The target is an HTH hxlR-type domain-containing protein from Gammaproteobacteria.

Target sequence: MDLVLIIVWQLSQGSATFRELQQRCEKISPSLLNTRLKELKALKLVESTPNGYQLTVTGQALFSIVAPLEEWSYKWASQIKKDNV

Starting nanobody, numbered sequentially along the chain: QVQLVESGGGLVQAGGSLRLSCAASGFTFSDHNMHWYRQAPGKEREWVAAISRSGDDTHYADSVKGRFTISRDNAKNTVYLQMNSLKPEDTAVYYCNVDIRREGEPGRKYWGQGTQVTVSA

Predicted starting complex, target first:
């Protein structure tokens, strides 16, 4: 799950080849990355192009939902830390 | 050379409509998904809508869903944003956007100059 969200996040920044994703994702095993990309393609969130992998329009919509939620969670955690100091 | 040129912005009263256009050149338009973003003063640029290469799939931010319609004409290399039931909160500079990967380089997002939309109460 965490790798799936990381891949979506990375591709929201621009299309990437398989090798570029490996570098951005701390050089995970090619087998694991390939499996996750196949899953994301089956879910219609990622597509292959001559330019590499990119988000589909559905994948972009998902990213737009997830990004604000992640920011909210960080702010909430930061406020709890300040209150408990 | 990649170019995106937005047009159709202006001043409109709340409840009104505008149609934005984005003329694209310097790449194979029909091979690329297209996006609209907007940026209000003092805020981060936010995604508004996306359309697939063929035009068959569209998605919208919740704040504009049901009011805005993205479309494209691949013969004219143009993407459109029909904006209905406009609200003061829609006031922003609207940008069209494409992600293009050149051979031997990472993918890169290209932006137009933007077109101002102002919605008065």
């Amino acid at each position: 799950m965490d790798l799936v969200l990381i891949i979506v996040w990375q591709l929201s920044q621009g299309s990437a080849t398989f090798r570029e994703l490996q570098q951005r994702c701390e050089k995970i095993s090619p087998s694991l990355l390939n499996t996750r990309l196949k899953e994301l393609k089956a879910l219609k969130l990622v597509e292959s192009t001559p330019n590499g992998y990119q988000l589909t329009v559905t994948g972009q919509a998902l990213f737009s939902i997830v990004a604000p939620l992640e920011e909210w969670s960080y702010k909430w955690a930061s406020q709890i830390k300040k209150d408990n100091v | 050379q990649v170019q995106l040129v937005e047009s159709g912005g202006g001043l409109v009263q709340a409840g009104g409509s505008l149609r934005l256009s984005c003329a694209a050149s310097g790449f194979t338009f029909s091979d690329h998904n297209m996006h609209w973003y907007r940026q209000a003063p003092g805020k981060e640029r936010e995604w508004v809508a996306a359309i697939s290469r063929s035009g068959d799939d569209t998605h919208y931010a919740d704040s504009v869903k049901g009011r805005f319609t993205i479309s494209r004409d691949n013969a004219k290399n143009t993407v459109y944003l029909q904006m209905n039931s406009l609200k003061p909160e829609d006031t922003a500079v609207y940008y069209c956007n494409v992600d293009i990967r050149r051979e031997g380089e990472p993918g890169r997002k290209y932006w137009g100059q933007g077109t101002q939309v102002t919605v008065s109460a």

Every structure described here, and every gain, loss or tie, was computed rather than measured.

## Step 1: Ser52Arg and Gly107Ala

In the starting binder, Ser52 of CDR2 packed against the target's helical Val57, and Gly107 of CDR3 made a backbone-to-backbone hydrogen bond with the target's Ser15. Together, Ser52Arg and Gly107Ala were predicted to disfavor complex formation, so the starting design remained the parent. The variant had no reliable pose. Arginine may have crowded Val57, but the two changes could not be separated.

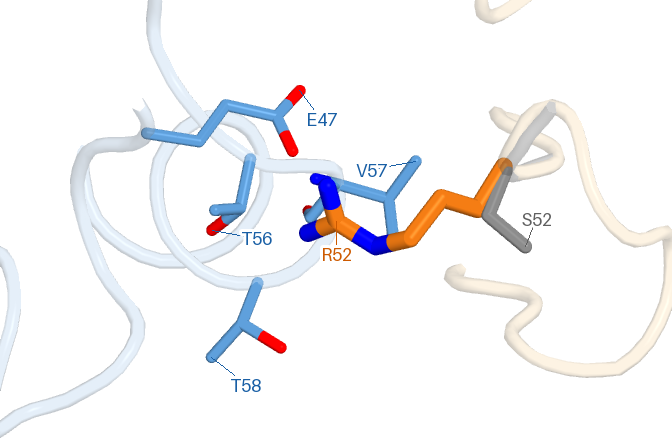
Ser52Arg laid onto the parent's pose near target Glu47, Thr56, Val57 and Thr58, with the old side chain gray, the new one orange and target residues blue. Dashes in these pictures mark polar contacts in a single prediction; some don't hold up in repeat predictions, and the text doesn't count them.

## Step 2: Ser52Thr

Ser52Thr alone added just a methyl group to the serine lying against the target's Val57. Predicted affinity fell relative to the parent, which was retained. The model could not place the variant confidently, suggesting little room here even for a small branch.

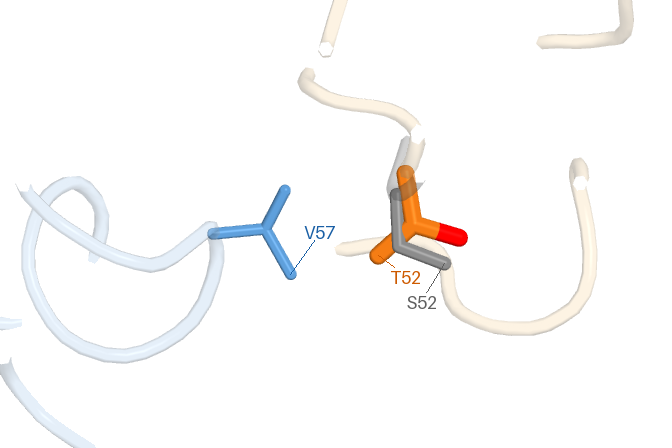
Ser52Thr beside target Val57.

## Step 3: Ser52Tyr

Ser52Tyr offered the target's Val57 an aromatic ring in place of the small serine. With it, the binder was expected to bind less tightly, and serine stayed. No dependable pose emerged. A ring can pack well on valine, but here it probably did not fit.

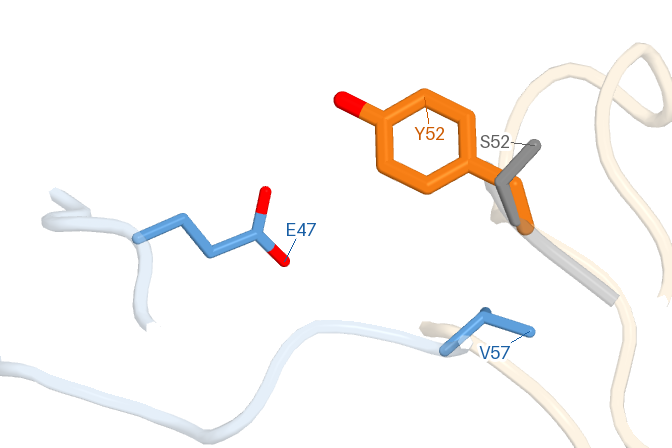
Ser52Tyr with target Glu47 and Val57.

## Step 4: Arg101Leu

Arg101 in CDR3 formed a salt bridge with the target's Glu20, and both packed on its Asn51 and hydrogen-bonded to that residue's backbone. Relative to the parent, Arg101Leu appeared in the models to favor complex formation, and it was carried forward.

Leucine packed on Ser15, Ala16, Thr17, Asn51 and Gly52 of the target, and its backbone hydrogen-bonded to Asn51. The salt bridge went, as did the bond from binder Gly107 to Ser15. A compact nonpolar side chain nestled between these two target loops was probably worth more than an ion pair competing with water.

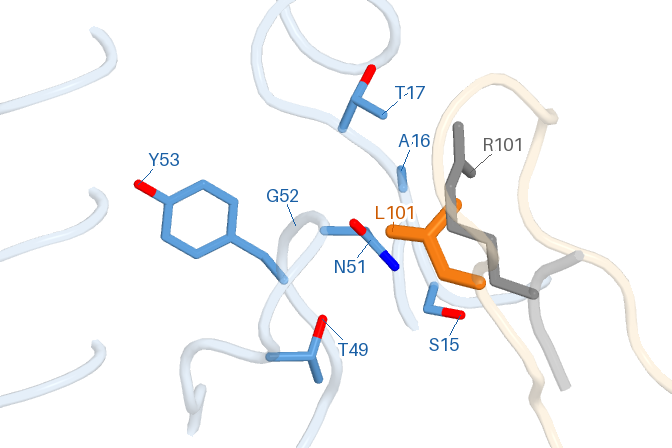
Arg101Leu among target Ser15, Ala16, Thr17, Asn51 and Gly52.

## Step 5: Leu101Ser

Leu101Ser put a small polar residue where leucine bridged the target's Ser15 and Asn51 loops. Computed affinity dropped sharply, so leucine stayed. The variant lacked a trustworthy pose, presumably because serine was too short to supply the same packing.

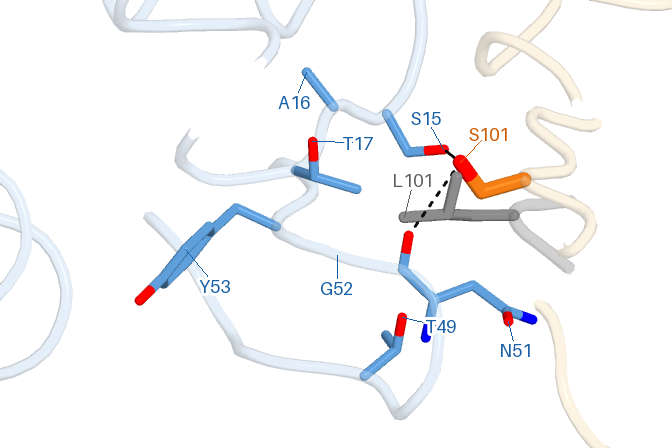
Leu101Ser with target Ser15, Ala16, Thr17, Asn51 and Gly52.

## Step 6: Leu101Tyr and Arg102Pro

Leu101Tyr enlarged the residue between those loops, while Arg102Pro replaced a CDR3 neighbor that only grazed the target's Asn51. With both, the binder was expected to bind much less tightly, and neither was kept. The pose became uncertain. The ring may have been too large, or proline may have distorted CDR3.

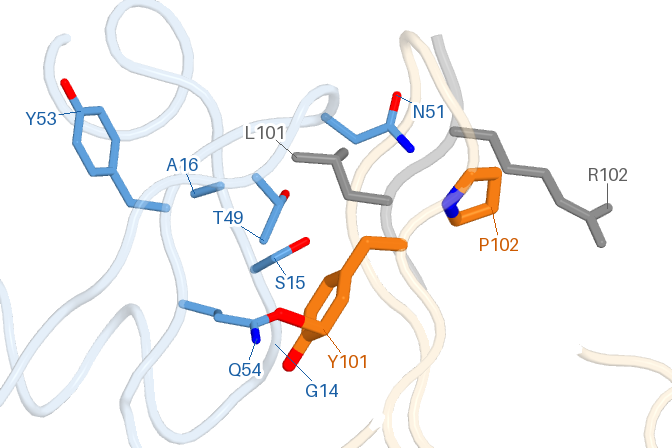
Leu101Tyr and Arg102Pro near target Ser15, Ala16 and Asn51.

## Step 7: Ile51Tyr and Arg53Lys

In the binder's CDR2, Ile51 hardly reached the target's Val57, while Arg53 formed a salt bridge with Glu47 on a target strand. Ile51Tyr with Arg53Lys was predicted to favor complex formation, and this variant became the parent.

Tyr51 still only brushed Val57, and Lys53 retained the positive charge but made just marginal contact with the target's Glu47, Ser48 and Gln54. These contacts did not explain the gain, and neither change could be credited alone.

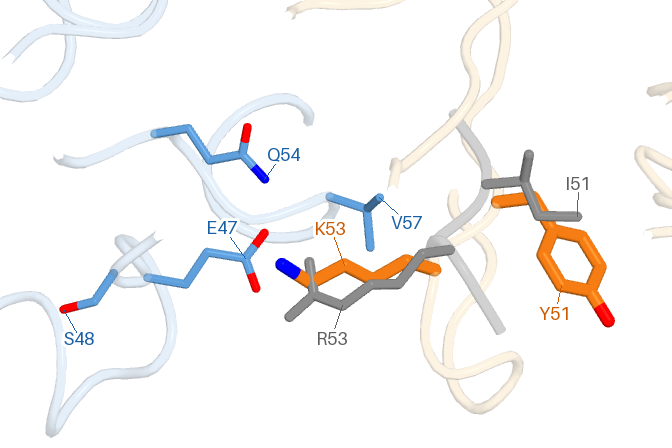
Arg53Lys and Ile51Tyr with target Glu47, Ser48, Gln54 and Val57.

## Step 8: Ser52Gln

Ser52Gln placed a longer, flexible polar side chain where serine still packed on the target's Val57. Modelled affinity was far below the parent's, and the change was dropped. No convincing pose was found, again pointing to a shortage of space.

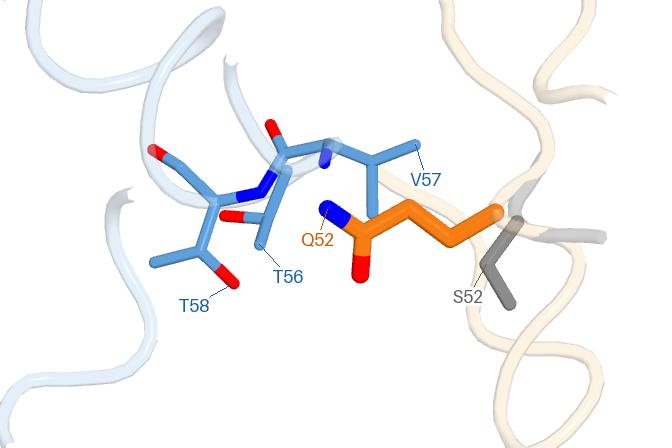
Ser52Gln laid onto the parent's pose by target Thr56, Val57 and Thr58.

## Step 9: Asp99Glu

Asp99 in CDR3 packed on the target's Gly14 and Ser15 and hydrogen-bonded to both the backbone and side chain of Ser15. With Asp99Glu, the binder was expected to bind less tightly, so aspartate stayed. Glutamate reproduced those contacts, but binder Lys109 lost its packing on Gly14. The extra methylene may have nudged CDR3 out of position.

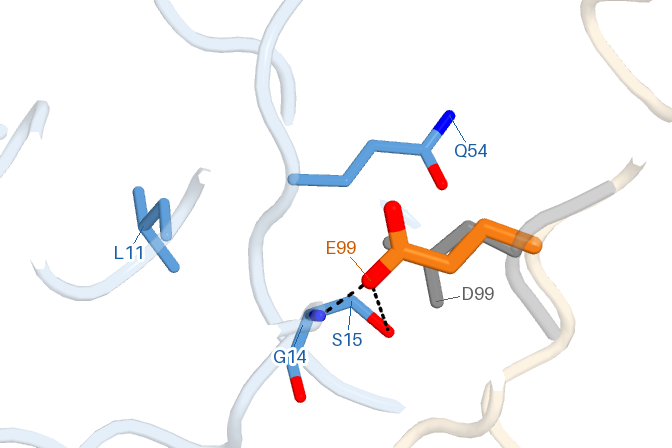
Asp99Glu near target Leu11, Gly14, Ser15 and Gln54.

## Step 10: Asp99Thr

Asp99Thr exchanged the carboxylate holding the target's Ser15 for a neutral, branched side chain. It was predicted to disfavor complex formation strongly and was not kept. The variant could not be placed reliably. A lone hydroxyl probably could not replace the carboxylate's hydrogen bonds.

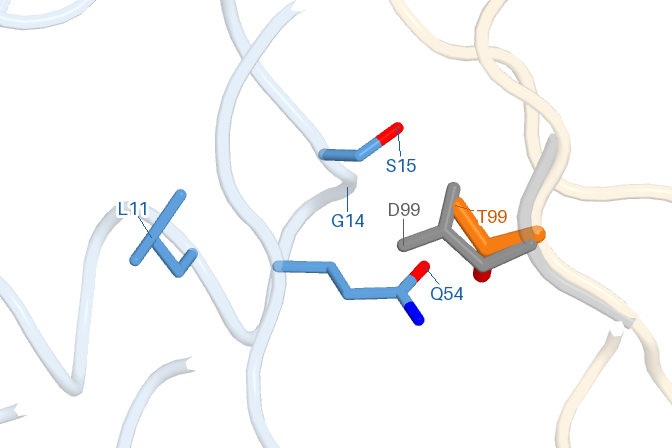
Asp99Thr laid onto the parent's pose near target Gly14 and Ser15.

## Step 11: Gly107Asn

By this point the binder's Gly107 only skimmed the target's Ser15 and Glu20. With Gly107Asn, predicted affinity rose relative to the parent, and the change was carried forward.

Asparagine itself made no persistent target contact. Instead, binder Arg108 gained packing on Gly14 and a hydrogen bond to the Ser15 backbone, while Leu101 picked up Thr17 and let go of Gly52. The benefit was probably indirect, with a reshaped CDR3 presenting Arg108 to the target.

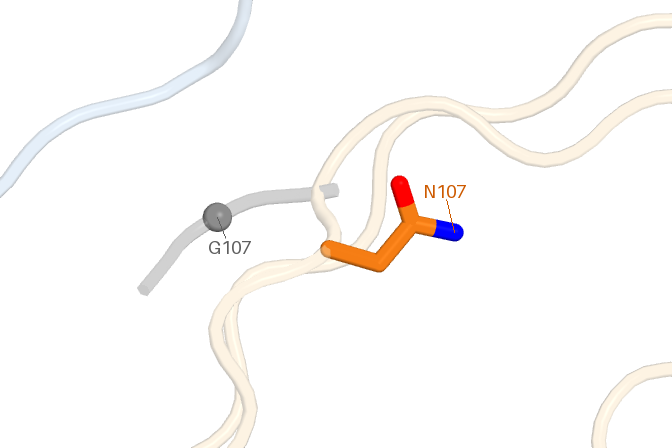
Gly107Asn, with the old binder laid onto the new pose and no target residue near enough to draw.

## Step 12: Ile100Arg

Ile100 in CDR3 had only a glancing contact with the target's Ser15. With Ile100Arg, the binder was expected to bind far less tightly, and isoleucine stayed. There was no credible pose. Losing so slight a contact could hardly explain this, but isoleucine may have braced the loop between Asp99 and Leu101.

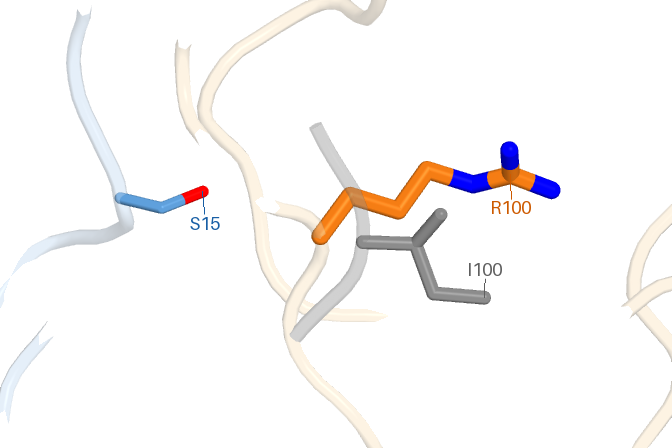
Ile100Arg laid onto the parent's pose beside target Ser15.

## Step 13: Lys53Tyr and Arg108Ala

In this parent, binder Lys53 formed a salt bridge with the target's Glu47. Binder Arg108 formed another with Glu20, packed on Gly14 and Ser15, and hydrogen-bonded to the Ser15 backbone. Lys53Tyr with Arg108Ala was predicted to disfavor complex formation heavily, and both were discarded. No pose held up. Removing both positive partners of these glutamates was the likely cause, though each one's share remained unknown.

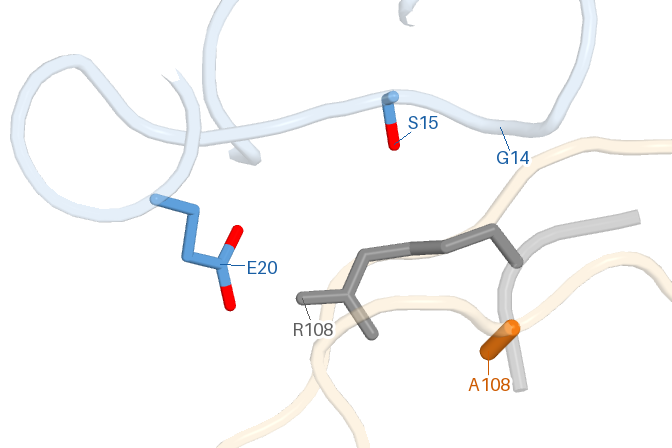
Arg108Ala with target Gly14, Ser15 and Glu20.

## Step 14: Glu103Lys

Glu103Lys reversed the charge of a CDR3 residue that scarcely met the target's Asn51. Computed affinity roughly matched that of the parent, which was retained. Lysine found no lasting target contact, so this position probably faced solvent, where its charge mattered little.

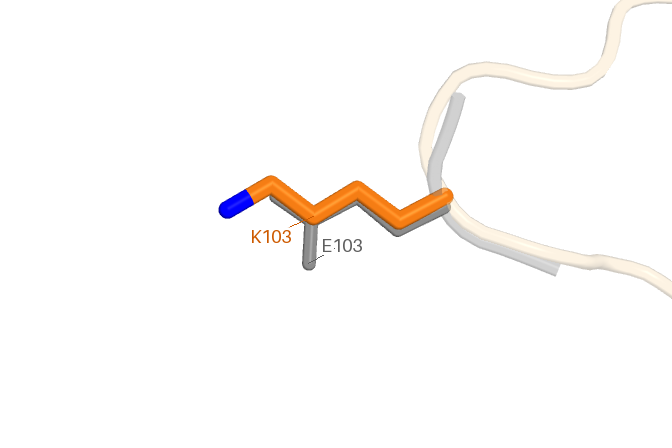
Glu103Lys, with no target residue close enough to show.

## Step 15: Ala50Trp

Ala50 in CDR2 packed on the target's Val57, alongside binder Ser52. With Ala50Trp, the binder was expected to bind much less tightly, so alanine stayed. The model settled on no firm pose. An indole probably could not fit where a methyl group already reached the target.

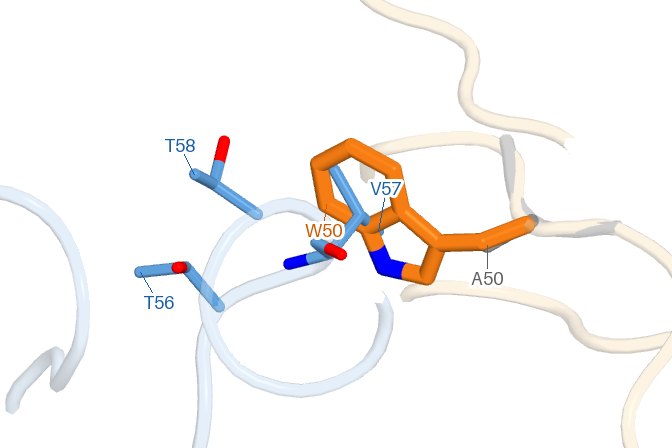
Ala50Trp laid onto the parent's pose by target Thr56, Val57 and Thr58.

## Step 16: Leu101His

Binder Leu101 now packed on the target's Ser15, Ala16, Thr17 and Asn51, with its backbone hydrogen-bonded to Asn51. Leu101His was predicted to disfavor complex formation strongly, and leucine was retained. Histidine kept only the packing on Thr17 and Asn51 and lost the hydrogen bond. Its flat, polar ring apparently filled the site less well.

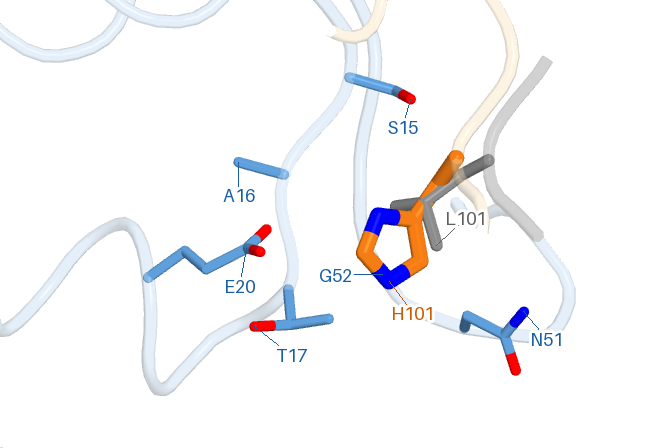
Leu101His among target Ser15, Ala16, Thr17 and Asn51.

## Step 17: Ser52Pro

Ser52Pro replaced the serine against the target's Val57 with a compact, rigid ring. Predicted affinity fell steeply, and the parent stood. The variant had no secure pose. Besides adding bulk and removing the hydroxyl, proline may have strained the CDR2 backbone.

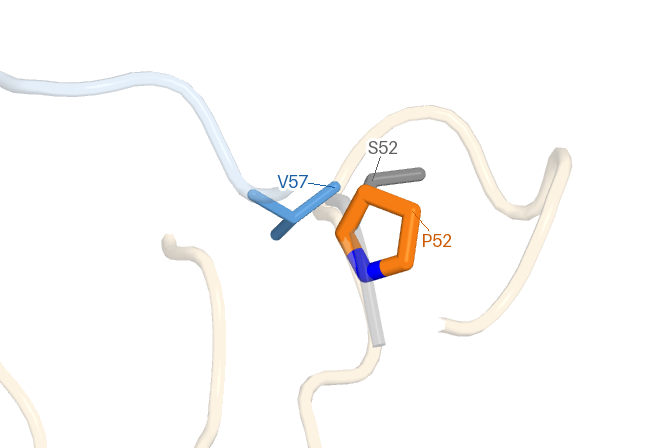
Ser52Pro laid onto the parent's pose beside target Val57.

## What this target wants from a binder

The best design came from step 11 and carried Ile51Tyr, Arg53Lys, Arg101Leu and Gly107Asn. It was predicted to bind far better than the start, with a confidently modelled interface.

Final sequence: QVQLVESGGGLVQAGGSLRLSCAASGFTFSDHNMHWYRQAPGKEREWVAAYSKSGDDTHYADSVKGRFTISRDNAKNTVYLQMNSLKPEDTAVYYCNVDILREGEPNRKYWGQGTQVTVSA

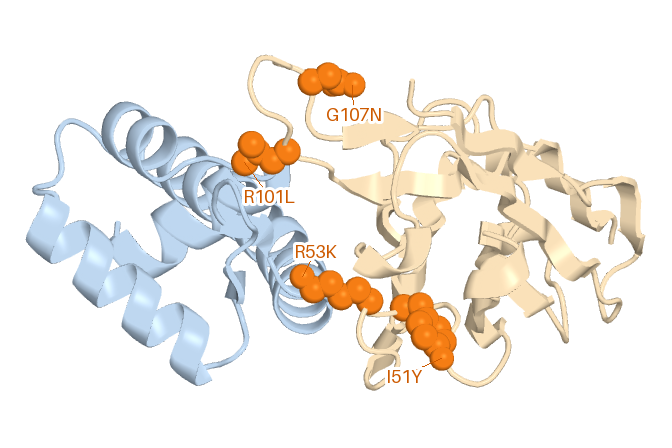
The final complex, with the target pale blue, the binder pale orange and side chains that differ from the start as orange spheres.

Against the target's Val57, the predictions favored small residues at binder positions 50 and 52. Tryptophan at 50 and every replacement for Ser52 fared worse. Around them, binder Asn33, His35, Trp47 and His59 covered the helix from Val57 to Ser64, with hydrogen bonds from Asn33 to Glu47 and from His59 to Thr58. Those four were never varied.

At the target's Ser15 and Asn51 loops, the predictions favored a short carboxylate at binder position 99 and a medium-sized aliphatic residue at 101, where leucine outperformed arginine, serine and histidine. Binder Lys109 added contacts from Ser12 to Gly14. Positive side chains at 53 and 108 paired with the target's Glu47 and Glu20, and removing them together was costly.

Residues with little direct contact also mattered in the models: asparagine was favored over glycine at binder position 107 and isoleucine over arginine at 100, while 103 tolerated either charge. Overall, the predictions favored snug packing and a well-shaped CDR3, and disfavored extra bulk against Val57 or the loss of hydrogen bonds to Ser15.